# A nanobody against a DUF6915 domain-containing protein

The surface our nanobody covers is a group of helices with a stretch of strand beside them, where aromatic and aliphatic side chains lie alongside acidic ones. It belongs to a DUF6915 domain-containing protein.

Here is the target: MAHPYHHAERSVRLFGGEVDDYLAIHDWFDESKAHLADFRHRALRHHTEGIFLCEALFGKTLTNSDGKTIPVRFVGEQHVKDDLGWIPTVKDWLQHLQPQPWMGRTPFKPHQEQTADRASVAN

And here is the starting nanobody: QVQLVESGGGLVQAGGSLRLSCAASGFTGRIPRSGWYRQAPGKQRELVAAIDRDGITTYADFVEGRFTISRGNAKNTVYLQMNSLSVEDTAVYYCATAVQLSEDNARFYWGQGTQVTVSS

The two are predicted to dock like this:
Amino acid sequence: MAHPYHHAERSVRLFGGEVDDYLAIHDWFDESKAHLADFRHRALRHHTEGIFLCEALFGKTLTNSDGKTIPVRFVGEQHVKDDLGWIPTVKDWLQHLQPQPWMGRTPFKPHQEQTADRASVAN
Amino acid sequence: QVQLVESGGGLVQAGGSLRLSCAASGFTGRIPRSGWYRQAPGKQRELVAAIDRDGITTYADFVEGRFTISRGNAKNTVYLQMNSLSVEDTAVYYCATAVQLSEDNARFYWGQGTQVTVSS
């Protein structure tokens, strides 16, 4: 399993600069480990939409310590390819997820709360 | 020139608390994300906690609810409140901040680090 620091070292080999230019992006991709310890945590960010979300958060480009402009998408693609060998779509992940009753709206039930479980899926 | 200055480190007994601060100066534009990292001797630098501009926080597993990252009202300061410290928390702690120099471009800045030493 590649750690974010190892990904950042590879970013330096590919794009120049220093580990400090890339480490935060690579950590961001792996933060979903806080939700689930096994490889399934990657379903949250290791896909094309995760790479676009990375750009939305950090910007379309970064300037590294060499003064070079690097597309953030390239760093995201590198991270996902390093971990998976390819870049899946979100559909590639979701098509194996079985539908569950709570994914749709349940009928109203007096005195019941429908709260925290739905929040854990939104991201 | 953007500078990040960490403070608040030091020597503390196990079970004690410390509050780390990271003050950014020379700041231009927005800060979409800030974080605290640590590096223990012989280990690689690892994320401790991060906070984005919307206030959404993330913590490493080893934090186990003991640390809290927050942002000051001035928005240029990030804090890490560390409680229930143990010897395994001994490390140099670094502040890292993404700064948007323009709407679509970012640069990442790092502080020089502050030592945290937890004695048994």
């Amino acid at each position: 399993m590649a750690h974010p620091y190892h990904h950042a070292e590879r970013s330096v080999r590919l794009f120049g600069g220093e580990v400090d230019d890339y480490l935060a992006i690579h950590d961001w991709f792996d933060e979903s480990k806080a939700h689930l310890a096994d490889f399934r945590h990657r379903a949250l960010r290791h896909h094309t939409e995760g790479i676009f979300l990375c750009e939305a958060l950090f910007g379309k480009t970064l300037t590294n310590s060499d003064g070079k402009t690097i597309p953030v998408r390239f760093v995201g693609e590198q991270h996902v390819k390093d971990d998976l060998g390819w870049i899946p779509t979100v559909k590639d992940w979701l098509q194996h997820l079985q539908p569950q009753p709570w994914m749709g709206r349940t009928p109203f039930k007096p005195h019941q709360e429908q709260t925290a479980d739905r929040a854990s899926v939104a991201n | 020139q953007v500078q990040l200055v960490e403070s608040g480190g030091g020597l503390v007994q196990a079970g004690g608390s410390l509050r780390l601060s990271c003050a950014a100066s020379g700041f231009t534009g927005r800060i979409p994300r800030s974080g605290w990292y640590r590096q223990a001797p012989g280990k690689q630098r690892e994320l401790v906690a991060a906070i984005d501009r919307d206030g959404i926080t993330t913590y490493a597993d080893f934090v186990e609810g003991r640390f809290t990252i927050s942002r000051g009202n001035a928005k240029n300061t990030v804090y890490l409140q560390m409680n229930s410290l143990s010897v395994e928390d001994t490390a140099v702690y670094y502040c890292a901040t993404a700064v948007q120099l323009s709407e679509d471009n970012a640069r990442f800045y790092w502080g020089q680090g502050t030592q945290v030493t937890v004695s048994s």

Every structure and every effect on binding here is computed, and none is measured. Residues are numbered sequentially along each chain, without an antibody numbering scheme. We compare each mutant with the best design so far, which I call the parent.

## CDR3 and CDR1 around the target's Phe58

We begin in CDR3. Isoleucine in place of Gln100, when put into the starting design, shifts predicted binding favorably. The glutamine only grazes the target's Leu57, Phe58 and Gly59, where a helix gives way to a loop. Isoleucine settles against Phe58, and a nonpolar side chain on an aromatic ring plausibly accounts for the gain. Further along, CDR3 picks up packing with the target's Gly59, Leu62 and Thr63, though it gives up a hydrogen bond to Thr61. This mutant becomes the parent.

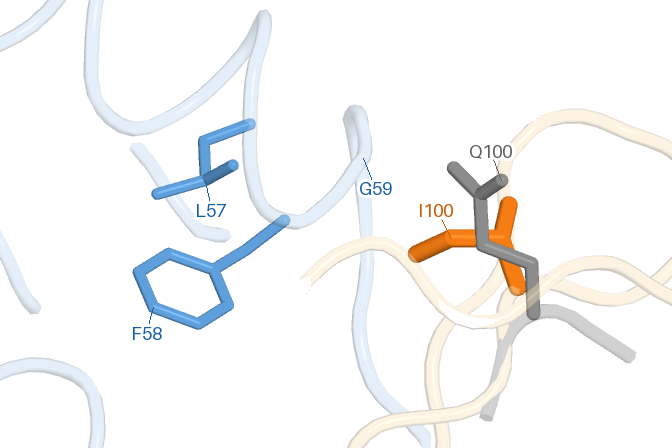
Isoleucine (orange) in place of Gln100 (gray), with the target's Leu57, Phe58 and Gly59 in blue. Dashes in these pictures mark polar contacts in a single prediction; the text counts only contacts that most of the models share.

Now over to CDR1. Relative to the parent, phenylalanine in place of Arg33 seems to disfavor complex formation in the prediction. Arginine does two jobs: it lies against the target's Trp28 and Phe58, and it forms a salt bridge with Glu31. Phenylalanine finds the target's Ala24 and keeps Phe58, but it leaves Trp28 and has no charge to offer Glu31. Losing that charge pair is a likely cost, and we keep arginine.

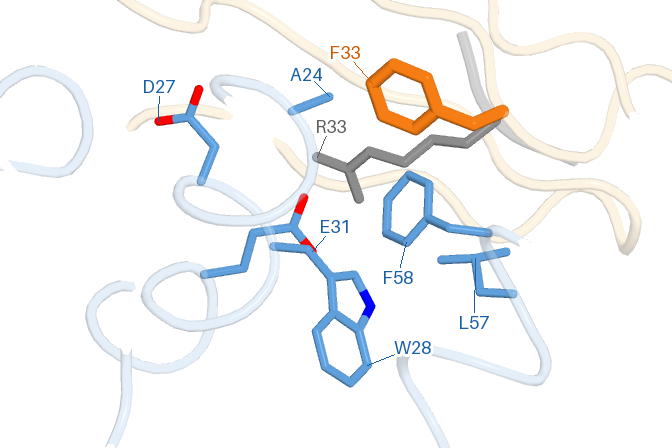
Phenylalanine in place of Arg33, among target residues including Ala24, Trp28, Glu31 and Phe58.

## The target's strand and the neighboring helices

With valine in place of Ala106, in CDR3, the target is expected to be bound better than by the parent. The backbone here hydrogen-bonds to the backbone of the target's Thr61 and Thr63, as one strand pairs with another. Alanine's methyl group touches the target's Leu62, while valine keeps all of this and also reaches Phe58. Branched side chains like valine suit strands, so both shape and reach may help, even though the binder's Phe108 loses contact with Leu62. We carry valine forward.

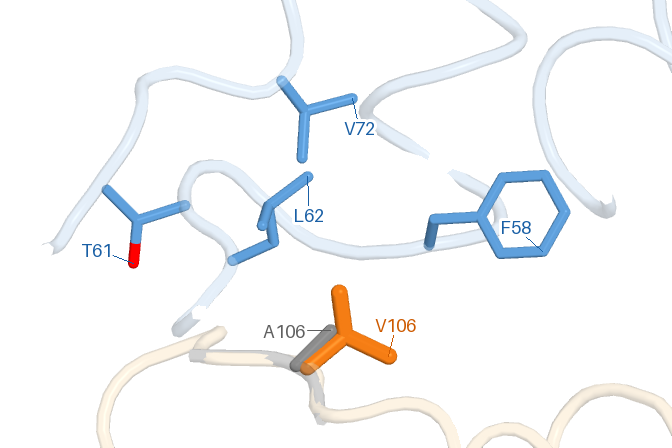
Valine in place of Ala106, with the target's Phe58, Thr61, Leu62 and Val72.

Next door, the effect of histidine in place of Asn105, judged against the parent, is a reduction in predicted binding. Asparagine hydrogen-bonds to the target's Thr61 and Thr63. Histidine does too, and it adds packing against both threonines and the Leu62 between them. The contacts therefore don't explain the result, and they remind us that more touching need not mean a better design. Asparagine stays.

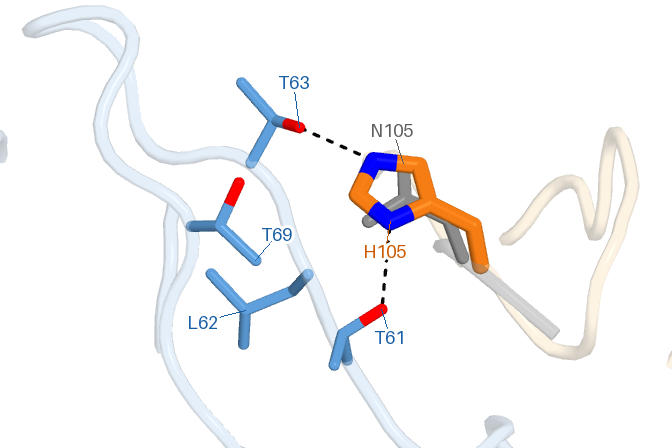
Histidine in place of Asn105, beside the target's Thr61, Leu62 and Thr63.

Back in CDR1, asparagine in place of Arg33 gives the parent a large unfavorable shift in computed binding. The salt bridge to the target's Glu31 and the contact with its Phe58 both disappear. The nanobody changes position, and the asparagine ends up against the target's own Phe108. My inference is that a short, neutral side chain cannot stand in for arginine as an anchor. The parent is unchanged.

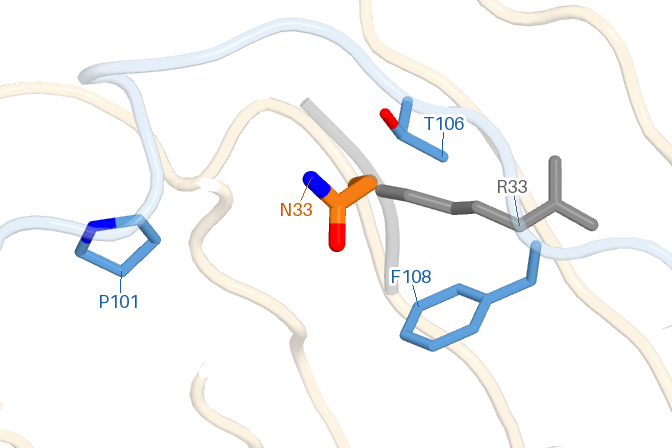
Asparagine in place of Arg33, with the old binder laid onto the new pose, near the target's Pro101, Thr106 and Phe108.

Compared with the parent, serine in place of Asp104, in CDR3, seems to leave modelled complex formation unaffected. Both residues rest against the target's Gly59 and Lys60, and both make backbone hydrogen bonds with Lys60 and Thr61. You might expect an acid beside a lysine to matter, but this position appears to work through its main chain. We keep aspartate.

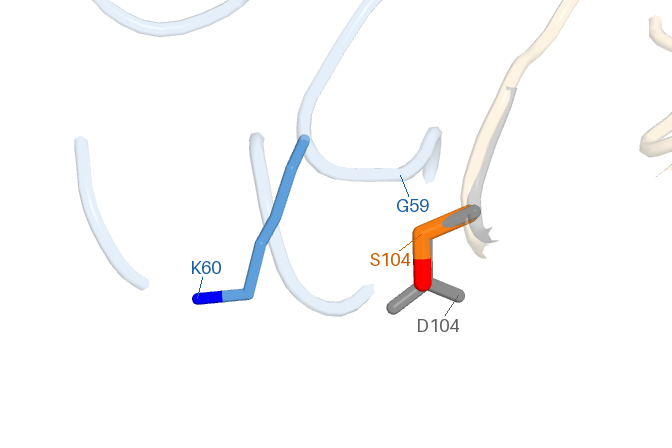
Serine in place of Asp104, next to the target's Gly59 and Lys60.

With glutamate in place of Asp104, the target is predicted to be bound about as well as by the parent. The longer acid drops the contact with the target's Gly59, yet still lies against Lys60 and keeps the backbone pairing. Three different side chains fare alike, which supports our reading that the main chain does the work. Aspartate remains.

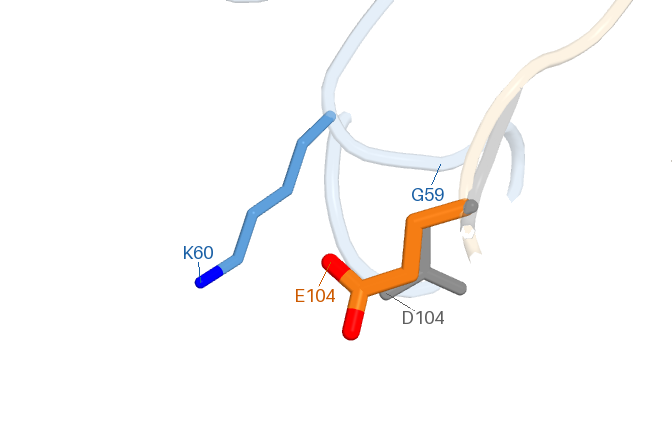
Glutamate in place of Asp104, with the target's Gly59 and Lys60.

## Around the target's Glu31 and Phe58

In CDR2, the computed effect of lysine in place of Thr58 on binding is neutral against the parent. Threonine touches the target's Glu31 and hydrogen-bonds to it. Lysine keeps the touch, loses the bond, and brings its positive charge near the target's Arg45. Attraction to the acid and repulsion from the arginine may roughly cancel. We stay with threonine.

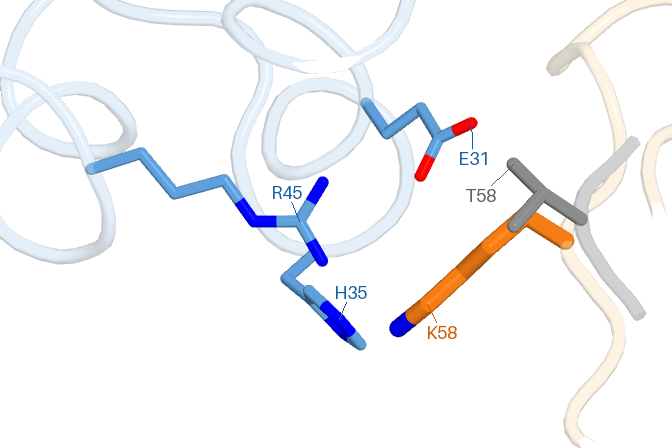
Lysine in place of Thr58, with the target's Glu31, His35 and Arg45.

Asparagine in place of Ile100, when introduced into the parent's CDR3, moves predicted binding in a favorable direction. Isoleucine's packing on the target's Phe58 gives way to a hydrogen bond with that residue's backbone, and the binder's Phe108 regains the target's Leu62. Helix ends often leave backbone groups free for a polar partner. Perhaps asparagine has the right length to use one, whereas the longer glutamine we started with hardly engages at all. This mutant is our new parent.

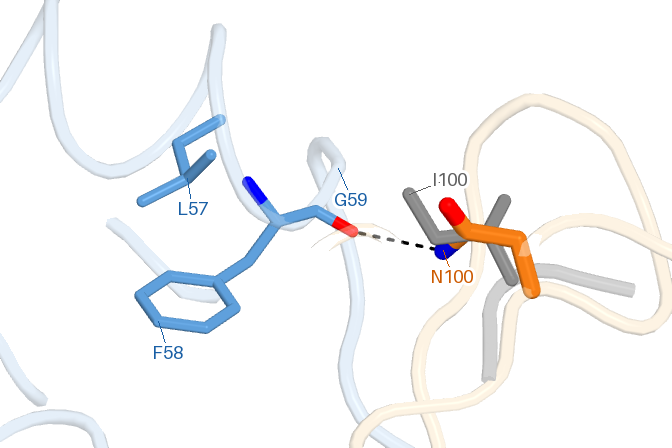
Asparagine in place of Ile100, beside the target's Leu57, Phe58 and Gly59.

Relative to this parent, asparagine in place of Arg33 is predicted to strongly disfavor complex formation. Arginine's contacts with the target's Trp28 and Glu31 vanish, and the asparagine merely brushes Leu57 and Phe58. The damage extends to CDR3, where Ala98 and Asn100 both lose hold of the target's Phe58. Arginine does sit near the like charge of the target's Arg45, but that seems a small price for what it supplies. We retain it.

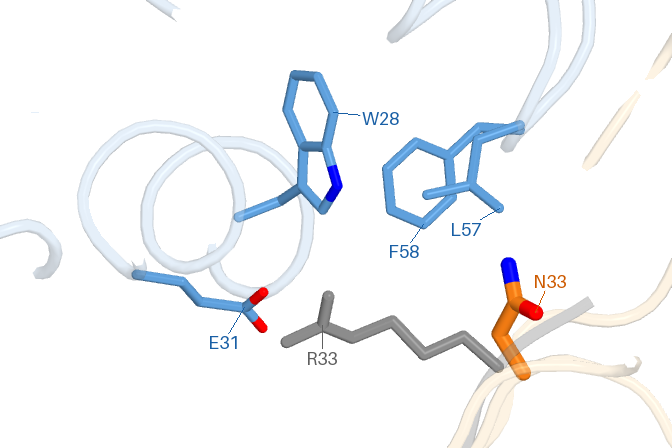
Asparagine in place of Arg33, with the target's Trp28, Glu31, Leu57 and Phe58.

With lysine in place of Ala98, near the start of CDR3, the target is expected to be bound far worse than by the parent. Alanine sits against the target's Phe58. Lysine holds that contact and adds a hydrogen bond to the backbone of Leu57, but the binder's Asn100 loses its own bond to Phe58. A long, charged side chain may crowd a spot suited to a methyl group, although the contacts alone hardly explain so large a drop. Alanine stays.

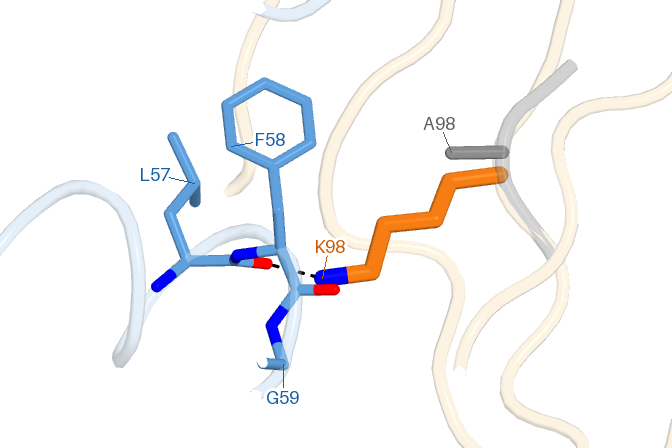
Lysine in place of Ala98, near the target's Leu57, Phe58 and Gly59.

We return to lysine in place of Thr58, now with Asn100 present. Judged against the parent, its predicted effect on binding is neutral. This time lysine hydrogen-bonds to the target's His35, while again giving up the bond to Glu31 and approaching the target's Arg45. It looks like an even trade, and threonine remains.

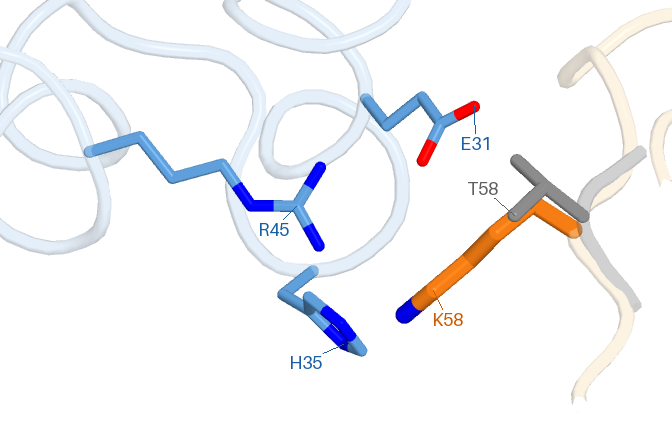
Lysine in place of Thr58, shown among the target's Glu31, His35 and Arg45.

## The target's Leu57, Phe58 and Leu62

Isoleucine in place of Val106, set into the parent's CDR3, shifts modelled binding unfavorably. Locally little changes: both residues touch the target's Phe58 and Leu62 and pair with its strand. But the binder's Ala98 and Asn100 lose their contacts with Phe58, and the binder's Phe108 comes away from Leu62. I infer a size preference, with alanine underfilling the space and isoleucine nudging its neighbors aside. We keep valine.

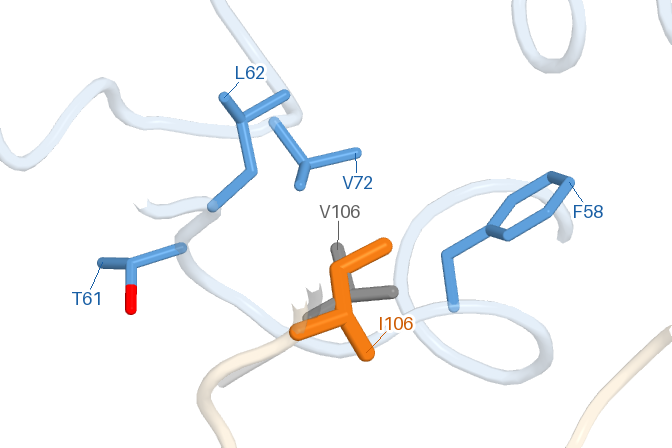
Isoleucine in place of Val106, with the target's Phe58, Thr61, Leu62 and Val72.

Against the parent, leucine in place of Pro32, in CDR1, seems to disfavor the computed complex. Proline rests on the target's Leu57, whereas leucine goes to Phe58. Meanwhile the binder's Arg33 loses the target's Trp28, Asn100 loses its hydrogen bond, and the binder's Phe108 again leaves Leu62. Proline's rigidity may hold the loop in shape, or leucine may intrude on an already occupied patch. Proline stays.

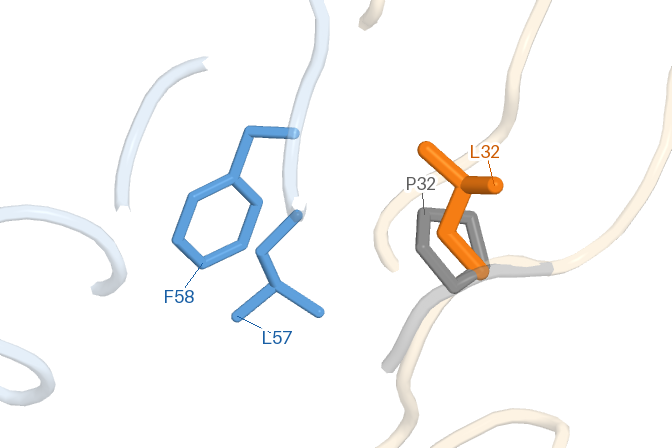
Leucine in place of Pro32, beside the target's Leu57 and Phe58.

With aspartate in place of Arg30, also in CDR1, the target is predicted to be bound about as well as by the parent. Neither side chain makes a lasting contact with the target, which is probably why reversing the charge matters so little. The binder's Arg53 gains a hydrogen bond to the backbone of the target's Leu57, without evident benefit. The replacement is not kept.

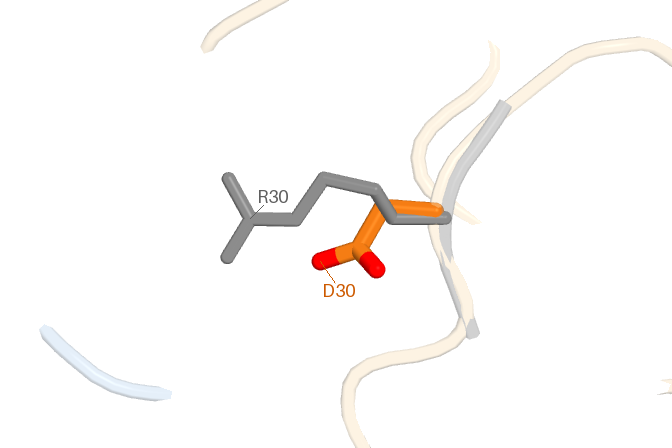
Aspartate in place of Arg30, with no target residue close enough to be drawn.

## What this surface wants from a binder

The best design carries asparagine in place of Gln100 and valine in place of Ala106. Its predicted binding is far better than that of the starting nanobody, and its interface is modelled with confidence.

Here is its sequence: QVQLVESGGGLVQAGGSLRLSCAASGFTGRIPRSGWYRQAPGKQRELVAAIDRDGITTYADFVEGRFTISRGNAKNTVYLQMNSLSVEDTAVYYCATAVNLSEDNVRFYWGQGTQVTVSS

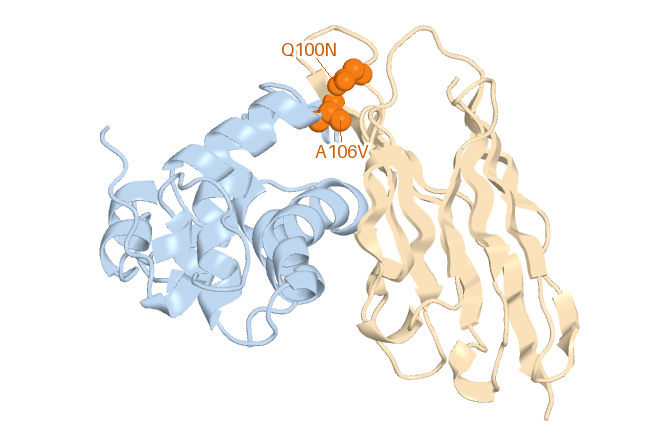
The whole final complex, with the target pale blue, the binder pale orange, and the side chains that differ from the start as orange spheres.

So what do the predictions favor? They favor a binder that surrounds the target's Phe58 with side chains of fitting size: a small alanine at 98, an asparagine at 100 to hydrogen-bond to its backbone, and a valine at 106 that also reaches Leu62. In CDR1 they favor Pro32 against the target's Leu57, and especially Arg33, which combines packing on aromatic rings with a salt bridge to the target's Glu31.

Along the target's strand, the favored design pairs backbone to backbone through positions 104 and 106, with asparagine preferred to histidine between them. Binder positions 30, 58 and 104 tolerate the replacements tried. The binder's Tyr37, Gln44, Arg45, Leu47, Phe108 and Trp110 cover more of the helical surface, including the target's Tyr5, Asp20, Leu23 and Asp27, but they are never varied, so their preferences remain open.

The predictions argue against trading Arg33 for a neutral residue, and against extra bulk at binder positions 32 and 98 or beyond valine at 106. Around the target's Phe58, they favor a side chain that makes its own contact while letting its neighbors keep theirs.